Designing a minibinder for the structural cement protein Gp24

The target is the structural cement protein Gp24 from Lysinibacillus fusiformis.

Target sequence: MPITNYPDYLQPAGKAGQLSSYQDYTADTYAVEQTVPLFGAAVQLNATGTAIKPIATGGAVVGIALAQNIHDWVEKKNDQNYPVGEPAAIVKRGRIFVMAGGDVINGQAVKVDPVTQKFTVDGDIAINSAVFKANATANQLVEIEINLP

Starting binder sequence: GFDIDKVVDKIRDLLLKNEYKNLDDLIEDIVDILYDEQEKSDKNDRVRVNSFIDKDSGSLVFLVDIYDKKTLPVKREYLIIIENGRVRLKRK

Co-folded model of the target and the binder:
Amino acid sequence: MPITNYPDYLQPAGKAGQLSSYQDYTADTYAVEQTVPLFGAAVQLNATGTAIKPIATGGAVVGIALAQNIHDWVEKKNDQNYPVGEPAAIVKRGRIFVMAGGDVINGQAVKVDPVTQKFTVDGDIAINSAVFKANATANQLVEIEINLP
Amino acid sequence: GFDIDKVVDKIRDLLLKNEYKNLDDLIEDIVDILYDEQEKSDKNDRVRVNSFIDKDSGSLVFLVDIYDKKTLPVKREYLIIIENGRVRLKRK
Repeated sequence: MPITNYPDYLQPAGKAGQLSSYQDYTADTYAVEQTVPLFGAAVQLNATGTAIKPIATGGAVVGIALAQNIHDWVEKKNDQNYPVGEPAAIVKRGRIFVMAGGDVINGQAVKVDPVTQKFTVDGDIAINSAVFKANATANQLVEIEINLP
Repeated sequence: GFDIDKVVDKIRDLLLKNEYKNLDDLIEDIVDILYDEQEKSDKNDRVRVNSFIDKDSGSLVFLVDIYDKKTLPVKREYLIIIENGRVRLKRK
């Protein structure tokens, strides 16, 4: 059975929160104070720096929620989220797919809209050192490169 | 506890004994192997799995984090990399 290199199948997207490369990525584990509603969502620290929650107005992005493969036997309840009480993997550096919230062009700086949780060029919250790696329109998955501390 | 070397051996055996027509079926079977090992391990050992195709190499990659449910710090981090029918394990 061919287990393959897929150059012809390097698909632009799987799902939000999937990495596009394992090289030079960093992810940290955080406690969850408030459910992260979607894989690929931006998150911030809580007030005490002890847990994460979804990015909100006035917050600073500390990373992107890494997608998880969910075991089939649990999946009548597959919400694609990180609930309170389970630790979350948060990508801080690397290349990762996220949901675009509008028209974006390769090389543009990445922002996030804290209301929609989507990634844009004109959202309220800038993600420091993040750039779009492809062109996309609203509600398409798009690769970003991030390098957060 | 969670025995990553047994997981890798099972993945190698899976690949030798089966022909997959699509990648999603292979991914599901490998994820099942990982969660089965979690079930057999210590009740506090939990696994997190993320799979993707690495654009640089074309390899199928599984990020595998083993953590203690109570303490949260990741105890062990692994990459399982499948390329050209070969399985490589990288420990972090």

All structures and outcomes described here are computed, and none has been confirmed by experiment.

If the starting binder takes the edits Arg48 to Met, Lys55 to Leu and Leu79 to Phe, binding is likely to be better. Met48 stays against the target's Gln68 and Ala89 but gives up hydrogen bonds to Thr29 and Pro87. Leu55 keeps a backbone hydrogen bond with target Ser20 while losing a salt bridge to Glu143, and Phe79 reaches target Tyr25 as well as Tyr22. Together, nonpolar contacts seem to outweigh the lost polar ones. This variant becomes the parent for further edits.

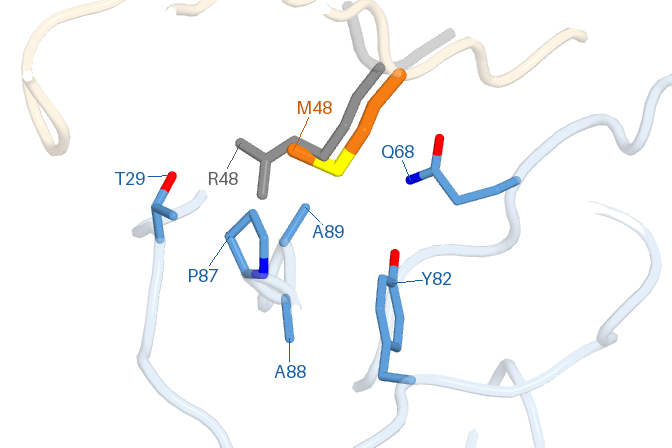
Arg48 to Met, with the old side chain gray, the new one orange and target residues, including Thr29, Gln68 and Ala89, blue. In every panel, a dashed line is a polar contact in that particular model; the text goes by what most predictions agree on, which may be fewer bonds.

Engineered into the parent, Arg46 to Gln and Glu77 to Met are predicted to loosen binding. Position 46 has no stable target contact either way, while Met77 rests on target Tyr25, which the glutamate only grazes. These contacts do not explain the loss, and the parent stays.

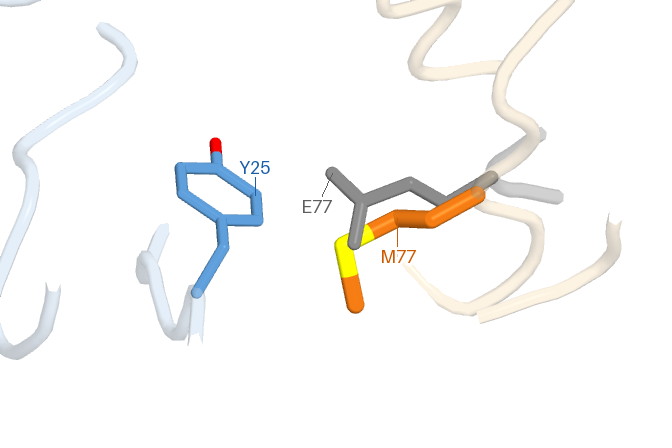
Glu77 to Met beside target Tyr25.

With Tyr35 to His, Asp54 to Gln and Lys69 to Tyr, the binder likely ranks far below the parent. His35 trades the target's Asn69 and His71 for Ile70, and Gln54 adds a hydrogen bond to target Gln23. However, position 69 loses its salt bridge to target Glu86, and the binder's Asp56 lets go of target Ser21 and Arg95. The lost charge pairs may cost more than the new bond returns.

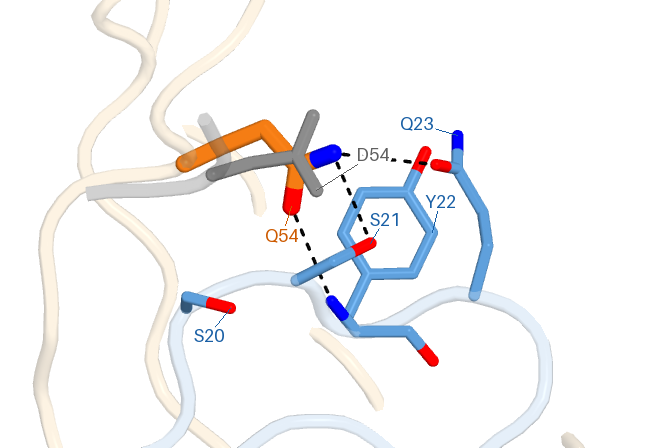
Asp54 to Gln near target Ser21, Tyr22 and Gln23.

If Phe52 to Gln, Asp54 to Ser and Leu55 to Ala are made, binding is likely to be far poorer. Phe52 lies across target residues Leu19 through Tyr22, whereas Gln52 offers only a hydrogen bond to the Leu19 backbone. Ser54 loses the hydrogen bonds to target Ser21 and Tyr22, and Ala55 releases Ser20. All three edits erode the hold on one target loop, which probably explains the drop.

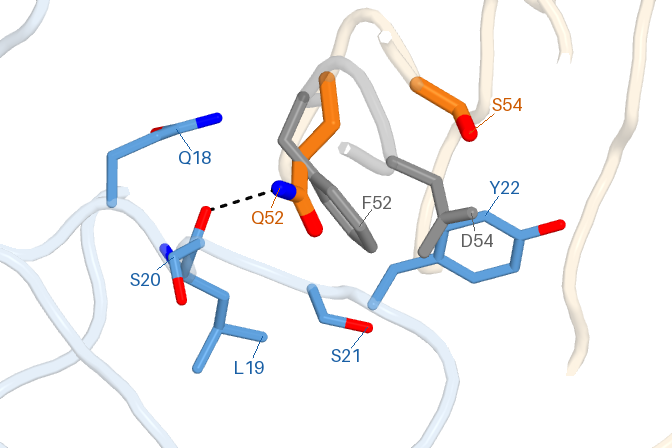
Phe52 to Gln and Asp54 to Ser along target Gln18 through Tyr22.

Introducing Lys21 to Arg and Phe52 to Tyr is expected to weaken binding greatly. Position 21 only brushes the target in either form. Tyr52 gains a hydrogen bond to the target's Tyr22 backbone and exchanges contact with Ser20 for Gln18. The hydroxyl may shift the ring or be costly to strip of water, though this edit is not tested alone.

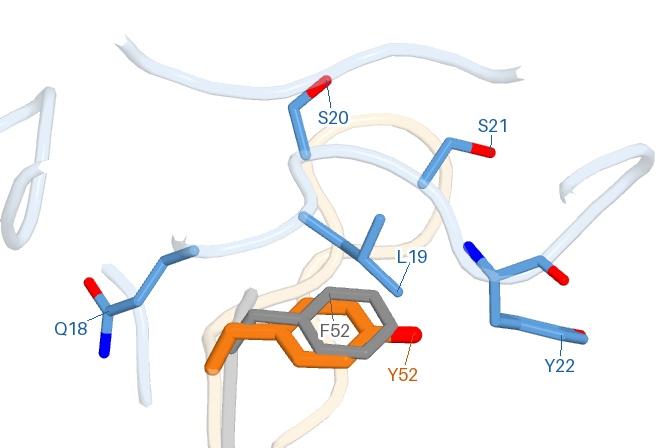
Phe52 to Tyr with target Gln18, Ser20 and Tyr22.

With Leu26 to Ile and Phe52 to Met, the binder likely ranks alongside the parent. Position 26 moves from target Tyr6 to Ile3, and Met52 covers the same target stretch as phenylalanine, Leu19 through Tyr22. Nonpolar bulk therefore seems to matter more here than an aromatic ring. The parent is kept.

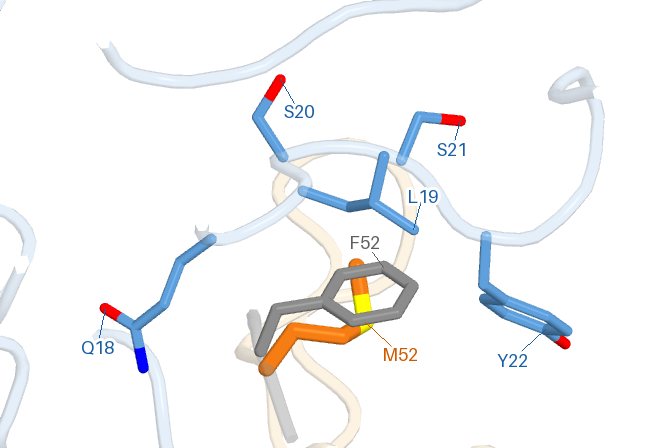
Phe52 to Met beside target Leu19 through Tyr22.

If Val47 to Ile and Met48 to Leu are made, binding is likely to be poorer. Neither residue at 47 settles against the target, and Leu48 meets target Gln68 and Ala89 just as methionine does. The binder's Asn50 loses its packing against target Ala67, but the contacts otherwise offer little explanation.

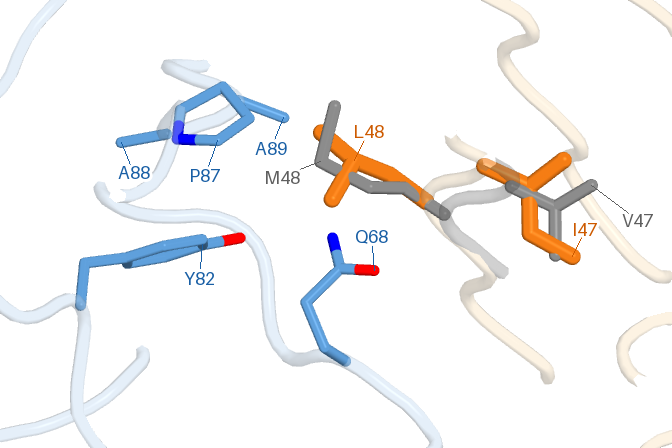
Met48 to Leu and Val47 to Ile near target Gln68 and Ala89.

Built into the parent, Gly58 to Phe and Lys92 to Met are predicted to tighten binding. Phe58 puts a ring against target Leu10, where glycine makes no lasting contact, while Met92 largely withdraws from target Tyr25 and loses the hydrogen bond to its backbone. Elsewhere, the binder's Val31 and Tyr35 settle on target Ile70 and its Arg46 on Trp73, as hydrogen bonds from its Asp32 and Tyr35 to target His71 and Asn69 disappear. Covering more hydrophobic surface plausibly explains the gain. This variant becomes the parent.

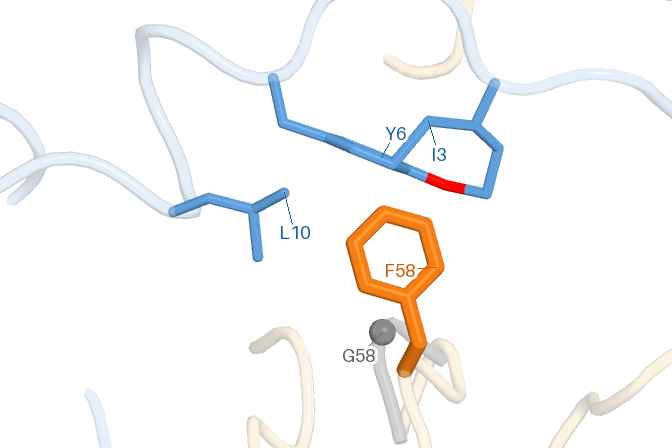
Gly58 to Phe with target Ile3, Tyr6 and Leu10.

With Val49 to Ile, Phe58 to Gly and Arg86 to Glu, the binder likely ranks below the new parent. Ile49 leans on target Asn69 and loses valine's packing and backbone hydrogen bond with Ile70. Gly58 scarcely reaches target Leu10, and position 86 stays out of the interface. Loss of either hydrophobic contact could account for the result.

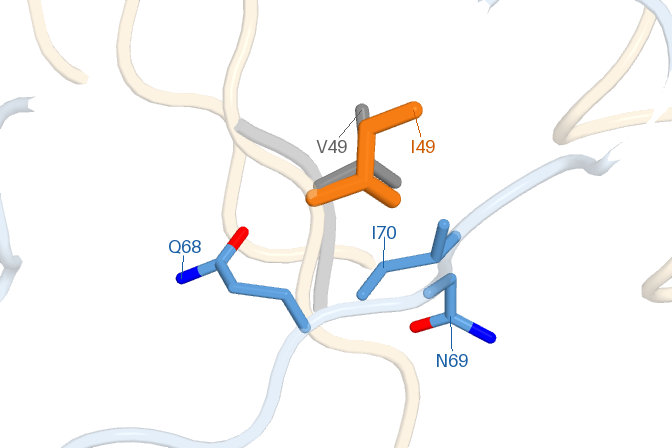
Val49 to Ile beside target Gln68, Asn69 and Ile70.

If Met48 to Glu, Asp54 to Met and Asp56 to Met are made, binding is likely to be far poorer. The variant cannot be placed reliably on the target, so its contacts are unknown. In the parent, Met48 sits among the target's Gln68, His71, Trp73, Pro87 and Ala88, Asp54 hydrogen-bonds to the target's Tyr22 backbone, and Asp56 pairs with target Arg95. The edits presumably put charge into a packed site while removing it where it is useful.

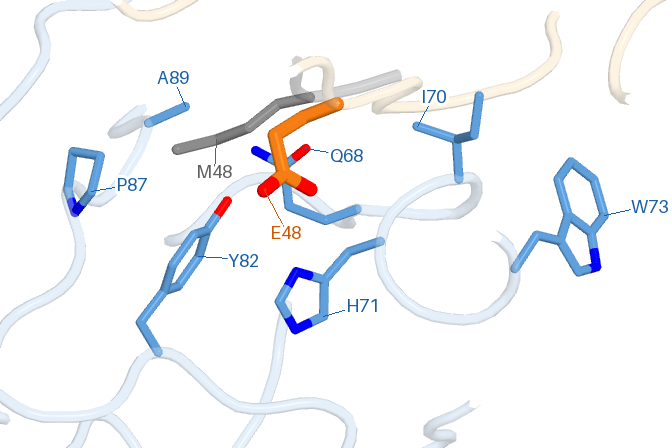
Met48 to Glu among target Gln68, His71, Trp73 and Pro87.

Engineered into the parent, Val49 to Ile and Leu72 to Lys loosen the modelled binding. Ile49 again loses its hold on target Ile70, suggesting that the larger side chain fits this backbone pairing less well. Lys72 also gives up leucine's contact with target Trp73, so either edit may be responsible.

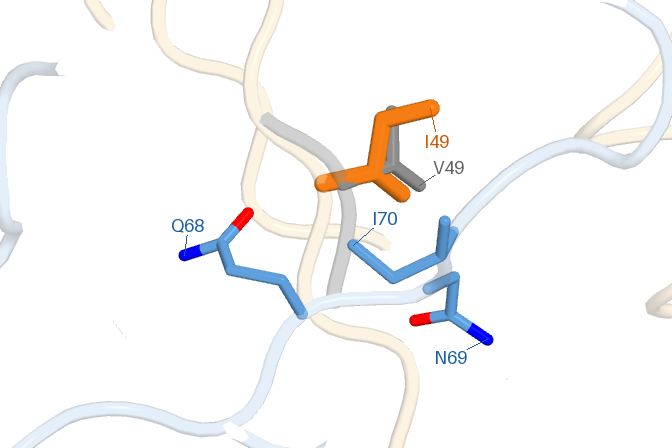
Val49 to Ile with target Gln68 through Ile70.

With Met48 to Leu and Leu55 to Lys, the binder likely ranks far below the parent. Of methionine's target neighbours, Leu48 retains only Gln68, perhaps because a branched chain lacks the reach. Lys55 restores the salt bridge to target Glu143 but loses leucine's contact with Phe97. Again, packing seems to be worth more at these positions than that charge pair.

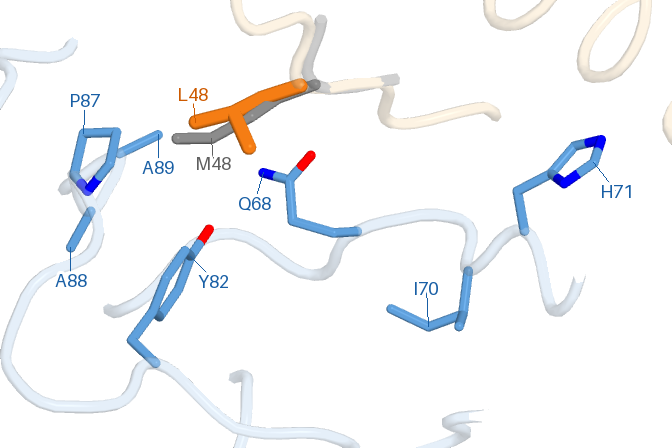
Met48 to Leu near target Gln68, His71, Pro87 and Ala88.

If Ile27 to Val, Ser51 to Lys and Asp54 to Pro are made, binding is likely to be much weaker. No trustworthy bound arrangement emerges. In the parent, Ile27 only skims target Asn69, while Ser51 hydrogen-bonds to target Gln18 and Asn69. Lysine may be too large for that spot, and proline may distort the binder's strand as well as removing the hydrogen bond to target Tyr22.

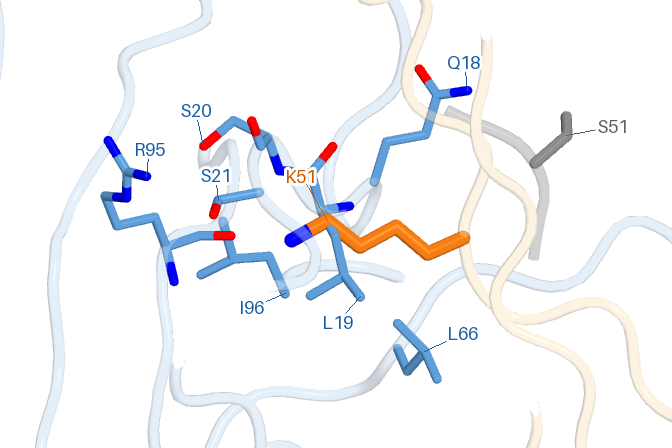
Ser51 to Lys, laid onto the parent's pose, near target Gln18, Leu66 and Arg95.

Introducing Asp56 to His, Lys69 to Gln and Lys90 to Glu is predicted to loosen binding sharply. His56 loses the salt bridge to target Arg95, Gln69 leaves target Trp73, and position 90 remains at the fringe of target Tyr22. The missing salt bridge is a plausible cause, although binder contacts with target Ile70 are lost too.

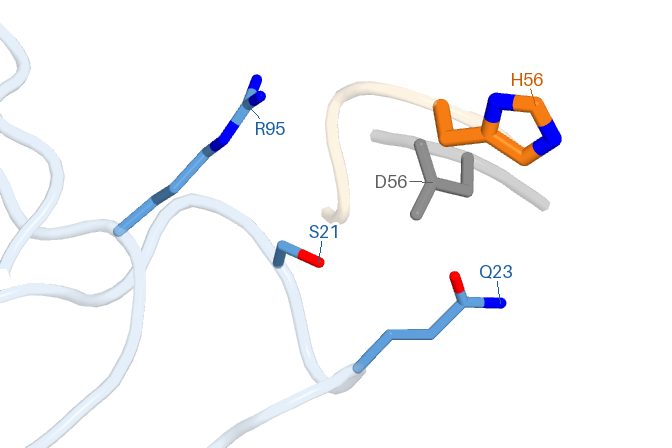
Asp56 to His with target Ser21, Gln23 and Arg95.

With Ser51 to Ala and Leu72 to Lys, the binder likely ranks below the parent. Ala51 keeps its backbone hydrogen bonds but lacks the hydroxyl that bonds to target Asn69. Lys72 again fails to hold target Trp73, as now does the binder's Lys69. Both losses may contribute.

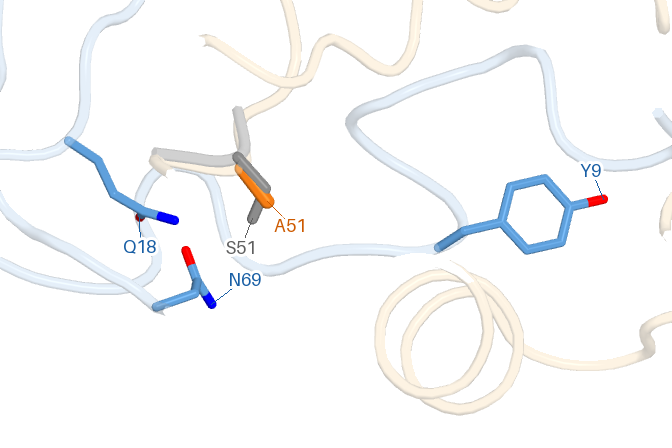
Ser51 to Ala near target Tyr9, Gln18 and Asn69.

If Arg46 to Phe, Ser51 to Asn and Phe52 to Tyr are made, binding is likely to be far poorer. Position 46 leaves the target's Asp72 and Trp73 for Glu86 and Pro87. Asn51 still bonds to target Asn69 through its side chain but no longer through its backbone, and Tyr52 again trades target Ser20 for Gln18. The binder's first strand appears less well seated along its length.

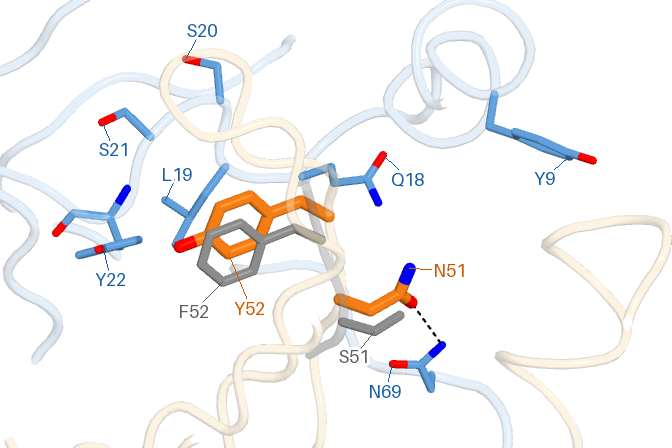
Phe52 to Tyr and Ser51 to Asn with target Gln18 through Tyr22 and Asn69.

The best design is the standing parent, which carries Arg48 to Met, Lys55 to Leu, Gly58 to Phe, Leu79 to Phe and Lys92 to Met. It is predicted to bind far better than the starting design, with a confidently modelled interface.

Final sequence: GFDIDKVVDKIRDLLLKNEYKNLDDLIEDIVDILYDEQEKSDKNDRVMVNSFIDLDSFSLVFLVDIYDKKTLPVKREYFIIIENGRVRLKRM

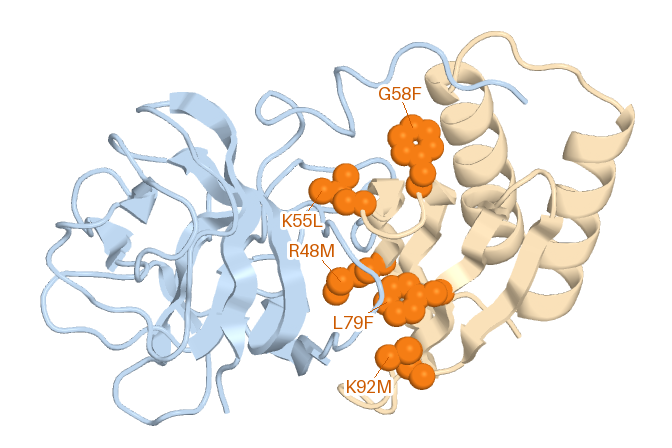
The final complex, with the target pale blue, the binder pale orange and side chains that differ from the start as orange spheres.

The predictions favor a binder whose first strand and following loop, positions 46 to 56, lie closely against two target loops, Gln18 through Tyr22 and Leu66 through Trp73. Since edits always come in groups, individual preferences are inferred. The binder appears to need a long, flexible, nonpolar side chain at 48, valine at 49, a small hydroxyl at 51, phenylalanine or methionine at 52, and leucine at 55. Aspartates suit 54 and 56, facing the target's Tyr22 backbone and Arg95. Around this core, the predictions favor hydrophobic cover from binder Phe58 on target Leu10, Leu72 on Trp73, and Phe79 on Tyr22 and Tyr25. They argue against charge or branching at 48, added bulk at 49 or 51, polar groups at 52, and replacing either aspartate.